# Side-chain swaps in a nanobody modelled against an acyl-CoA transferase

Target, an acyl-CoA transferase sequence from a Gammaproteobacteria bacterium: MKNMFSTSCCTTPEEIRALLERAEDAVPQPRREREKPSVALVLHGPEIDIFAIGNYAKYKDIVDLAAKLDAYGIIDVKMCLSTMRRRGLDDDDVPPFVELVPYGPDEIERLKREGYIYL

Starting binder, a 126-residue nanobody: QVQLVESGGGLVQAGDSLRLSCAASGRTFSRYYMGWFRQALGKEREFVAVISGDGGSTYYTDSVKGRFTISRDNAKNTVYLQMNSLKPEDTAVYYCARKRPHKRGGVYGPENYFYWGQGTQVTVSS

Computed backbone of the complex, before any changes:
Amino acid sequence: MKNMFSTSCCTTPEEIRALLERAEDAVPQPRREREKPSVALVLHGPEIDIFAIGNYAKYKDIVDLAAKLDAYGIIDVKMCLSTMRRRGLDDDDVPPFVELVPYGPDEIERLKREGYIYL
Amino acid sequence: QVQLVESGGGLVQAGDSLRLSCAASGRTFSRYYMGWFRQALGKEREFVAVISGDGGSTYYTDSVKGRFTISRDNAKNTVYLQMNSLKPEDTAVYYCARKRPHKRGGVYGPENYFYWGQGTQVTVSS
Repeated sequence: MKNMFSTSCCTTPEEIRALLERAEDAVPQPRREREKPSVALVLHGPEIDIFAIGNYAKYKDIVDLAAKLDAYGIIDVKMCLSTMRRRGLDDDDVPPFVELVPYGPDEIERLKREGYIYL
Repeated sequence: QVQLVESGGGLVQAGDSLRLSCAASGRTFSRYYMGWFRQALGKEREFVAVISGDGGSTYYTDSVKGRFTISRDNAKNTVYLQMNSLKPEDTAVYYCARKRPHKRGGVYGPENYFYWGQGTQVTVSS
């Protein structure tokens, strides 16, 4: 079963940490081939600041966990370019493992069509 | 702010060669994939070539393979497109574009690129 978490303007750092911890617990230990992530985290509200490099010291534990899960192929972290522009962030302000998408709500609809379900 | 400025376009004859340059501002140039796209009159912008930040990987659309070579000089913050054996169908405005790398991100569609130059015209007469 594929799962998806879509953020809102009110998603807290603790909610994101809890999602990441659930994703880590739910996925079996490494397989030889991991083609598709079980979880897509689409950041398109103020919570994108958690993944801004300038805020790393404050959110280190969350960002490091997300980077680990991305490296294991468990999760995709996606960030909305439209929201970044409104908040004054550019490509250099976001960690390399984060995928940038043009418009978060459109990406969420694309993921739903691929069979992803809200958590 | 990232700025991209293309140069080197012009009018040439079929079979001629031409080299396009794209000067990029900023200190992190070597981090980014750089691409060339082109747009012929009345058509959509299409992928031509892309090069990885360190220059180790290059990709080309089929119609230009063997004729065009993308390269970069990270000390000069410049990417090049060497175009050999030009054909009338190569006539277009050529655009330089910048993309940050991502393991799941595509490189072929223009929607993957966030920074663009103003373009330089290449016209190839018969």

The target site spans helices, strands and loops. It includes acidic residues (Asp70, Asp76, Asp91, Asp92, Glu99, Glu107), basic ones (Lys36, Lys78, Arg85, Arg110) and nonpolar ones (Leu81, Pro96, Phe97, Leu100, Val101, Pro102). Numbering is sequential along each chain and follows no antibody scheme.

All structures and effects here come from computational prediction, with nothing measured in a laboratory. Each trial alters the binder and is compared with the reference, the best design so far. The first reference is the starting nanobody, which has no reliably modelled position on the target.

## Trial 1: Met100, Asn102 and Leu114

Methionine in place of Arg100, asparagine in place of His102 and leucine in place of Phe114 are predicted to destabilize the complex. These CDR3 swaps remove a positive charge and two rings, but neither design docks convincingly enough to suggest a cause.

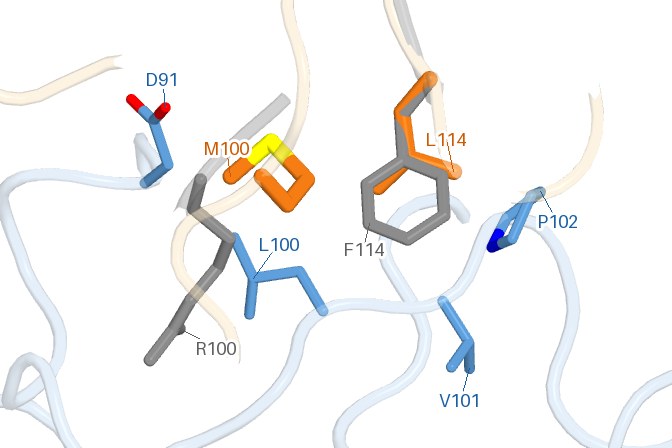
Met100 and Leu114 with target Asp91, Leu100, Val101 and Pro102; in close-ups, old side chains are gray, new ones orange and target residues blue. The close-ups each come from a single predicted structure, whose polar contacts are dashed; the text counts only contacts that most of the models share.

## Trial 2: Arg102, Arg103 and Lys104

With arginine in place of His102, arginine in place of Lys103 and lysine in place of Arg104, computed binding goes down. The loop becomes more basic, yet its placement stays uncertain despite the acidic site.

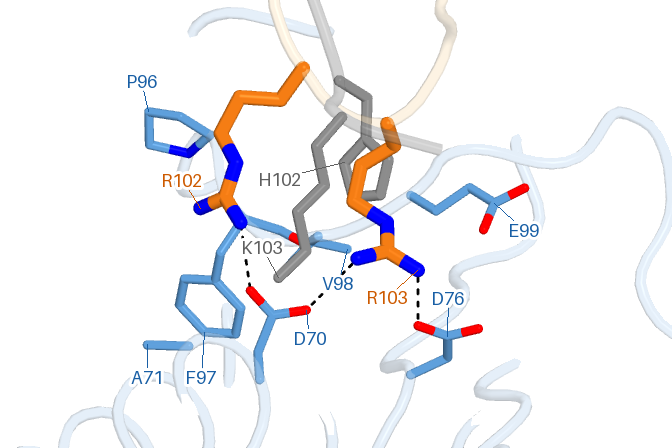
Arg102 and Arg103 with target Asp70, Asp76, Phe97 and Glu99.

## Trial 3: Leu114

Leucine in place of Phe114 leaves computed binding about the same. The variant does settle on the target, with leucine against its Leu81, Leu100, Val101 and Pro102 and a backbone hydrogen bond to its Arg85. This greasy patch suits an aliphatic side chain, but without an overall gain the swap is not kept.

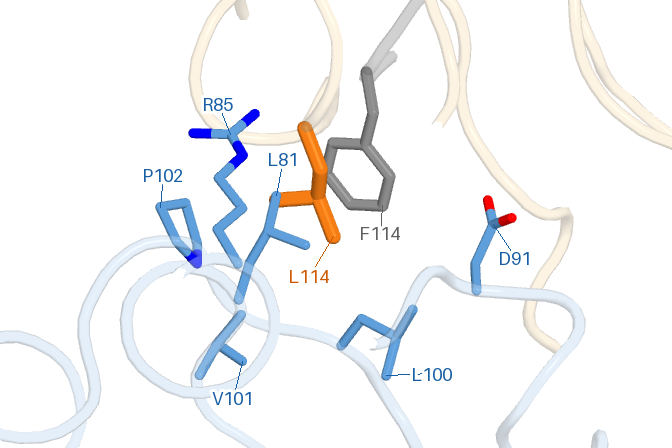
Leu114 with target Leu81, Arg85, Leu100, Val101 and Pro102.

## Trial 4: Tyr31

Tyrosine in place of Arg31, in CDR1, lowers computed binding. An aromatic ring replaces a flexible cation, and no dependable contacts are available to explain the drop.

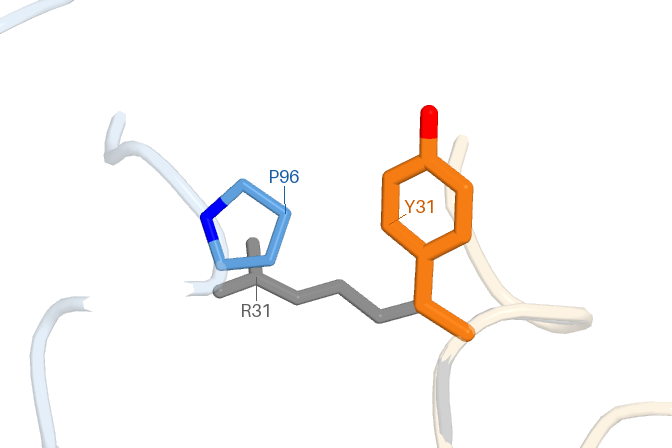
Tyr31 with target Pro96.

## Trial 5: Tyr28, Leu100 and Tyr114

Tyrosine in place of Thr28, leucine in place of Arg100 and tyrosine in place of Phe114 are together predicted to destabilize the complex. CDR1 gains bulk and CDR3 loses charge, while the docking remains unresolved.

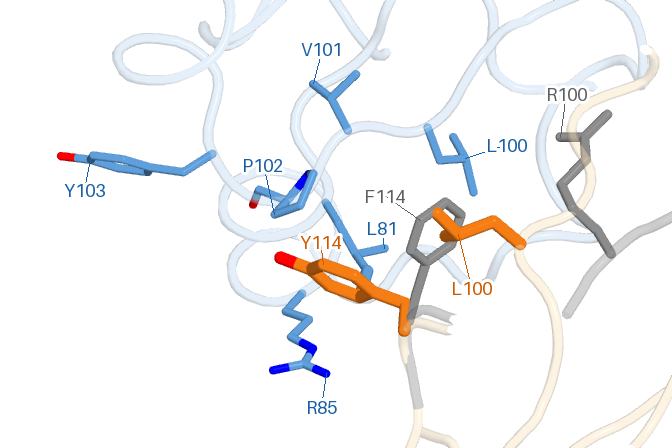
Binder Leu100 and Tyr114 with target Leu81, Arg85, Leu100 and Pro102.

## Trial 6: Gln115

Computed binding goes down with glutamine in place of Tyr115. This CDR3 position can still form hydrogen bonds, so the ring's shape or reach may matter, though no reliable structure confirms it.

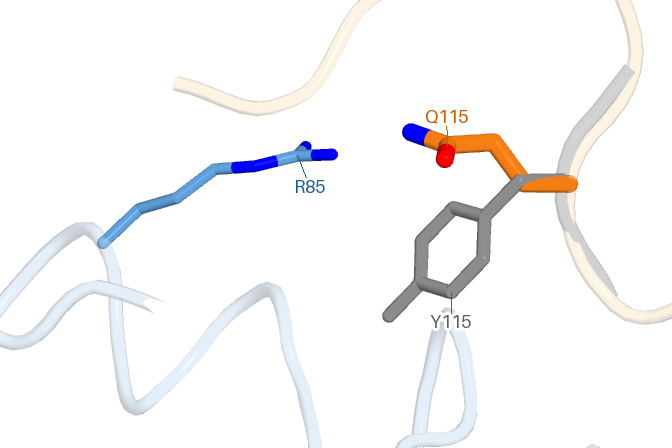
Gln115 with target Arg85.

## Trial 7: Val32, Arg102 and Tyr114

Valine in place of Tyr32, arginine in place of His102 and tyrosine in place of Phe114 reduce computed binding. The binder again finds no definite position, so the cost cannot be traced to one swap.

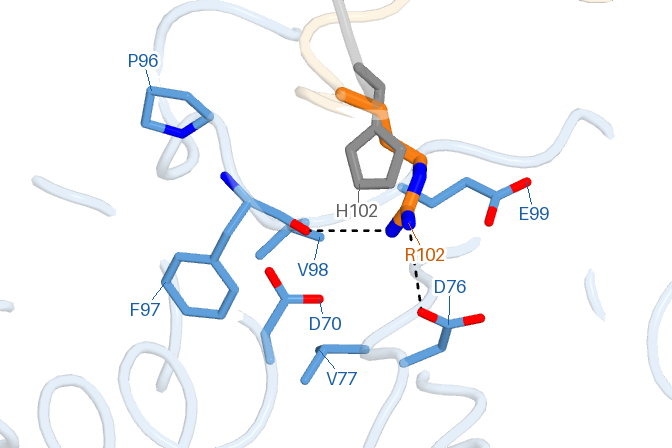
Arg102 with target Asp70, Asp76, Phe97 and Glu99.

## Trial 8: Leu28, Tyr98 and Met114

Leucine in place of Thr28, tyrosine in place of Arg98 and methionine in place of Phe114 are predicted to destabilize the complex. A small hydroxyl side chain and a cation are lost, with no trustworthy contacts for comparison.

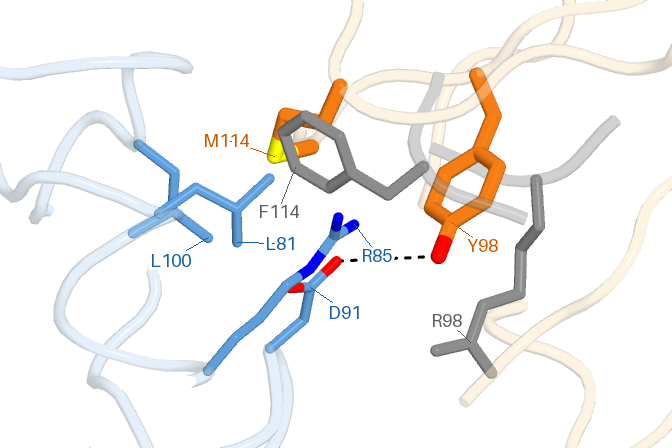
Tyr98 and Met114 with target Leu81, Arg85, Asp91 and Leu100.

## Trial 9: Glu106

With glutamate in place of Gly106, in CDR3, computed binding goes up, and the variant becomes the reference. The binder now docks in a defined way, but the glutamate makes no consistent target contact, so the gain has no direct explanation. Replacing glycine may restrict the loop's flexibility, or the acid may offset its run of basic residues.

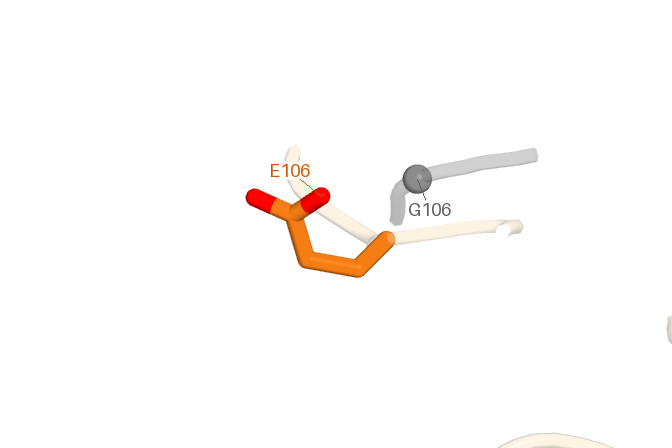
Glu106, with no target residue close enough to be drawn.

## Trial 10: Asn32, Asn98 and Lys102

Asparagine in place of Tyr32, asparagine in place of Arg98 and lysine in place of His102 send computed binding down. In the reference, Tyr32 hydrogen-bonds to target Asp92, and Arg98 forms a salt bridge with target Asp91. His102 lies against target Glu99 and hydrogen-bonds to the backbone of target Phe97.

The variant loses its defined placement. Asparagine is shorter than either residue it replaces and uncharged, and lysine lacks histidine's ring, so any of the three could contribute.

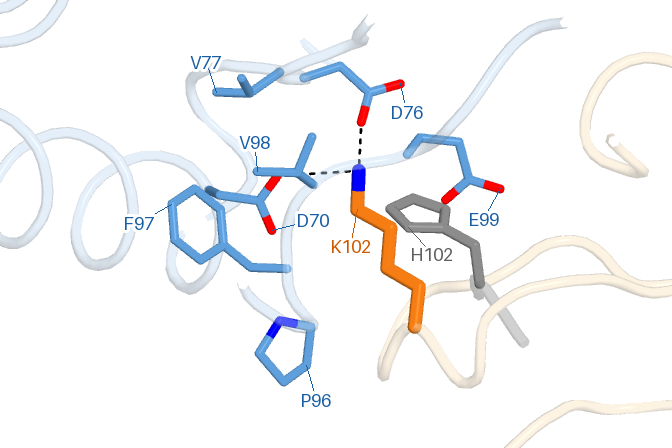
Lys102 with target Asp70, Asp76, Phe97 and Glu99.

## Trial 11: His31, Arg103 and Gln105

Histidine in place of Arg31, arginine in place of Lys103 and glutamine in place of Gly105 are predicted to stabilize the complex. All three are carried forward.

Lys103 only grazes target Asp70, whereas arginine, with its broad guanidinium group, forms a salt bridge to it and a hydrogen bond to its backbone. Gly105 hardly reaches target Glu99, but glutamine rests against it and hydrogen-bonds to both Glu99 and the target Leu100 backbone. His31 gives up arginine's marginal contact with target Asp92.

Elsewhere, binder Thr28 gains a hydrogen bond to that aspartate and Arg104 one to the target Val77 backbone, while binder Glu111 and Phe114 lose some packing. The added polar contacts plausibly explain the gain, although no swap is isolated.

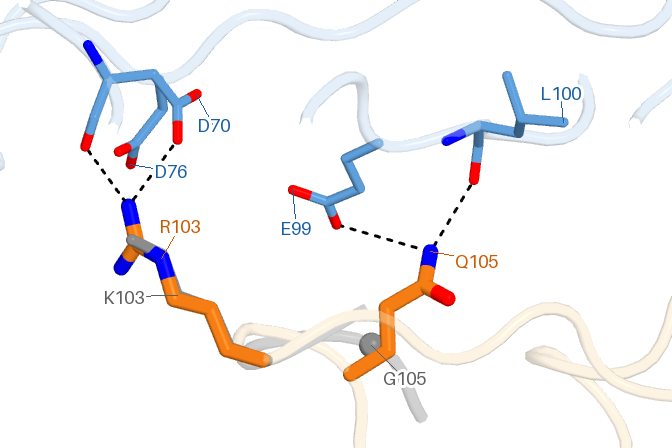
Arg103 and Gln105 with target Asp70, Asp76, Glu99 and Leu100.

## Trial 12: Trp104, Ala114 and Phe115

Computed binding falls sharply with tryptophan in place of Arg104, alanine in place of Phe114 and phenylalanine in place of Tyr115. In the reference, Arg104 forms salt bridges with target Asp70, Asp76 and Glu99, Phe114 covers the nonpolar patch around target Leu100, and Tyr115 hydrogen-bonds to target Asp91. The swaps remove a charge, a packing surface and a hydroxyl at once, probably why the variant no longer docks reliably.

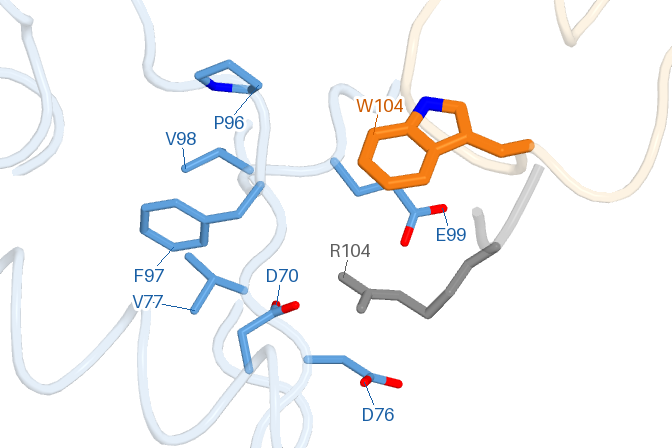
Trp104 with target Asp70, Asp76, Val77 and Glu99.

## Trial 13: Glu32, Thr100 and Met114

Glutamate in place of Tyr32, threonine in place of Arg100 and methionine in place of Phe114 are predicted to destabilize the complex strongly. Tyr32 contacts target Asp91 and Asp92, which would likely repel a glutamate. Arg100 hydrogen-bonds to the target backbone at Val94, Pro95, Pro96 and Val98, a spread that threonine is too short to match. Methionine keeps position 114 nonpolar, but the binder's placement is lost and its effect cannot be separated.

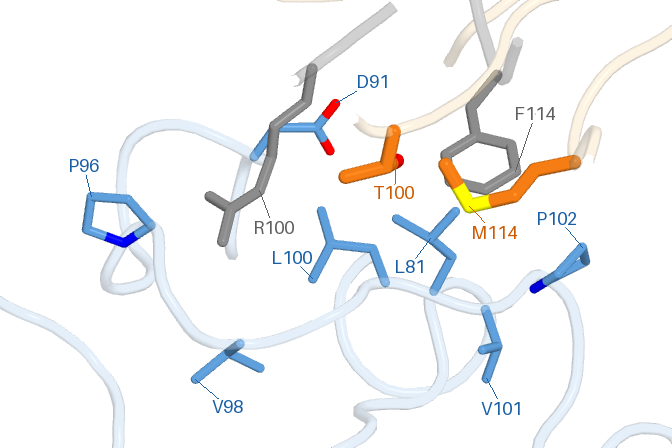
Thr100 and Met114 with target Leu81, Asp91, Pro96, Val98 and Leu100.

## Trial 14: Arg102, Lys103 and Val114

Arginine in place of His102, lysine in place of Arg103 and valine in place of Phe114 cause a large drop in computed binding. No clear docking remains. Arginine may fit poorly in histidine's spot beside target Phe97 and Glu99, lysine offers target Asp70 fewer hydrogen-bond donors, and valine may be too short for the nonpolar patch.

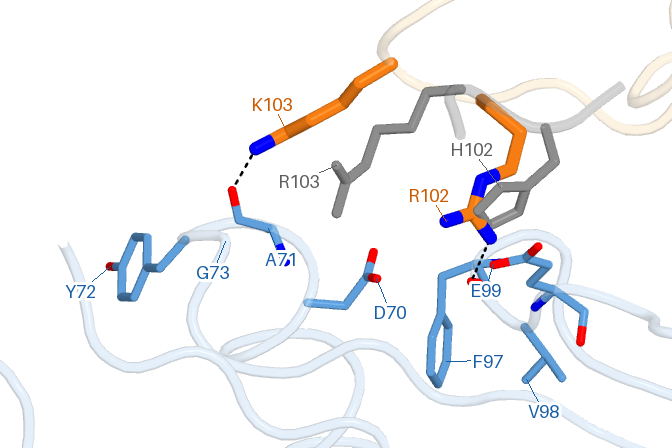
Arg102 and Lys103 with target Asp70, Phe97 and Glu99.

## Trial 15: Tyr27, Ser101 and Leu114

With tyrosine in place of Arg27, serine in place of Pro101 and leucine in place of Phe114, computed binding goes up markedly. This design becomes the reference.

The direct changes are modest. Tyr27 and Ser101 brush target Asp92 and Glu99, respectively, where their predecessors have no lasting contact. Leu114 keeps phenylalanine's packing on target Leu81, Leu100 and Pro102, but not on Val101.

The whole binder also shifts. His31 now rests on target Pro96, Thr28 adds a backbone hydrogen bond to target Asp92, and Tyr32 loses its bond to that residue. Arg100 leaves target Asp91 and forms salt bridges with target Glu99 and Glu107. The gain may come from this repositioning, perhaps permitted by removing a rigid proline. Leucine alone makes little difference in trial 3, on a different background, and the credit here stays shared.

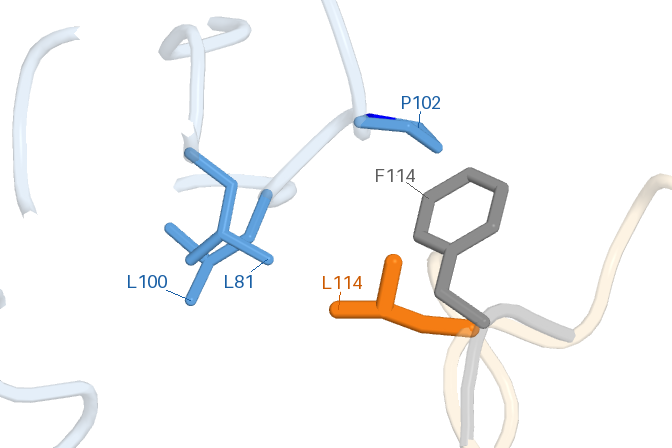
Leu114 with target Leu81, Leu100 and Pro102.

## Trial 16: Arg27, Lys31 and Leu101

Arginine in place of Tyr27, lysine in place of His31 and leucine in place of Ser101 are predicted to destabilize the complex greatly. The docking becomes uncertain. Losing the histidine ring on target Pro96, or crowding target Glu99 with leucine, could matter, but such light contacts do not fully explain so large a fall.

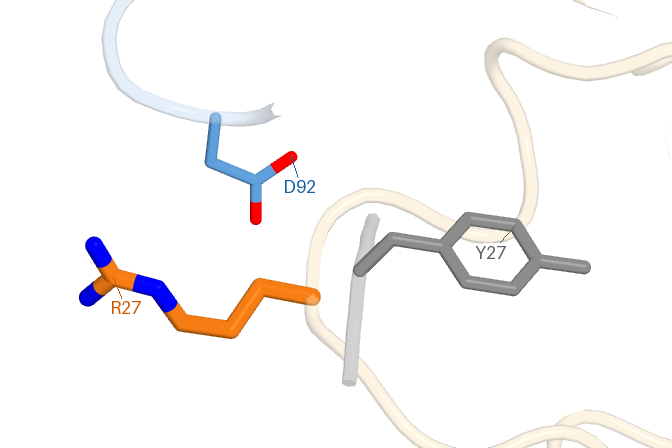
Arg27 with target Asp92.

## Trial 17: Tyr100, Ala103 and Gly106

Computed binding drops steeply with tyrosine in place of Arg100, alanine in place of Arg103 and glycine in place of Glu106. All three original residues form salt bridges in the reference: Arg100 with target Glu99 and Glu107, Arg103 with target Asp70 and Asp76, and Glu106 with target Lys36. Neutral replacements cannot keep these pairings, which probably explains why the binder loses its defined position.

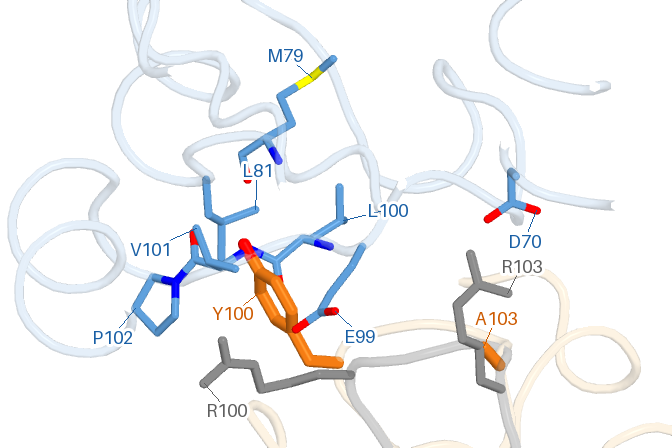
Tyr100 and Ala103 with target Asp70, Leu81, Glu99 and Leu100.

## Trial 18: Phe100

Phenylalanine in place of Arg100 is predicted to destabilize the complex severely. The swap removes a positive charge near target Lys78 and Arg110, but also the salt bridges to target Glu99 and Glu107, and reliable docking disappears. The attraction appears to outweigh the repulsion, consistent with the lower computed binding of every variant that replaces Arg100.

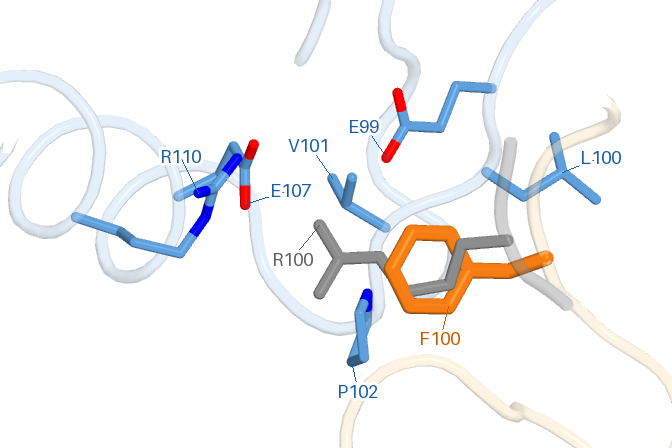
Phe100 with target Glu99, Leu100, Glu107 and Arg110.

## The final design and what the predictions favor

The best design comes from trial 15 and carries Tyr27, His31, Ser101, Arg103, Gln105, Glu106 and Leu114. Its interface is confidently modelled, and its computed binding is far above that of the start.

Final binder: QVQLVESGGGLVQAGDSLRLSCAASGYTFSHYYMGWFRQALGKEREFVAVISGDGGSTYYTDSVKGRFTISRDNAKNTVYLQMNSLKPEDTAVYYCARKRSHRRQEVYGPENYLYWGQGTQVTVSS

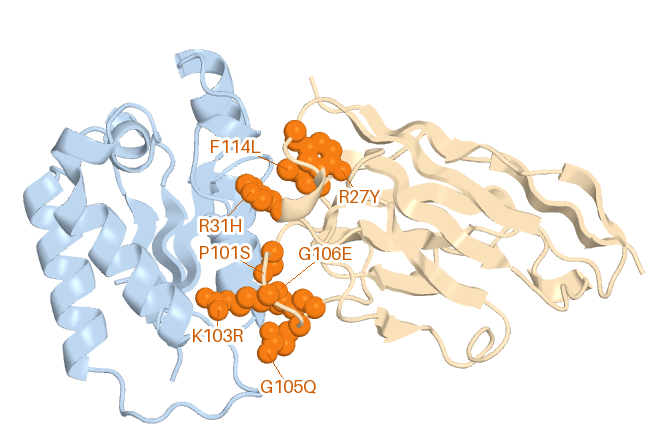
The final complex, with the target pale blue, the binder pale orange and side chains that differ from the start as orange spheres.

The predictions favor a CDR3 that meets the target's acids with arginines: Arg98 at Asp91, Arg100 at Glu99 and Glu107, and Arg103 at Asp70 and Asp76. Of these, only Arg100 is tested alone. Binder Glu106 supplies the opposite charge to target Lys36, despite lying near target Glu114.

Position 114 suits leucine or phenylalanine against target Leu81, Leu100 and Pro102. Tyr115 offers a ring and hydroxyl to target Asp91 and also hydrogen-bonds to target Arg85. His102 links target Asp70 and Phe97, and Gln105 reaches the target Glu33 backbone. In CDR1, a small hydroxyl side chain at 28 serves target Asp92, and a ring at 31 covers target Pro96.

The predictions disfavor neutral residues at binder position 100 and glutamine at 115. On the weaker evidence of combined swaps, they also argue against replacing His102 or Arg104, shortening position 114 to valine or alanine, and placing an acid at 32, near the target's aspartates.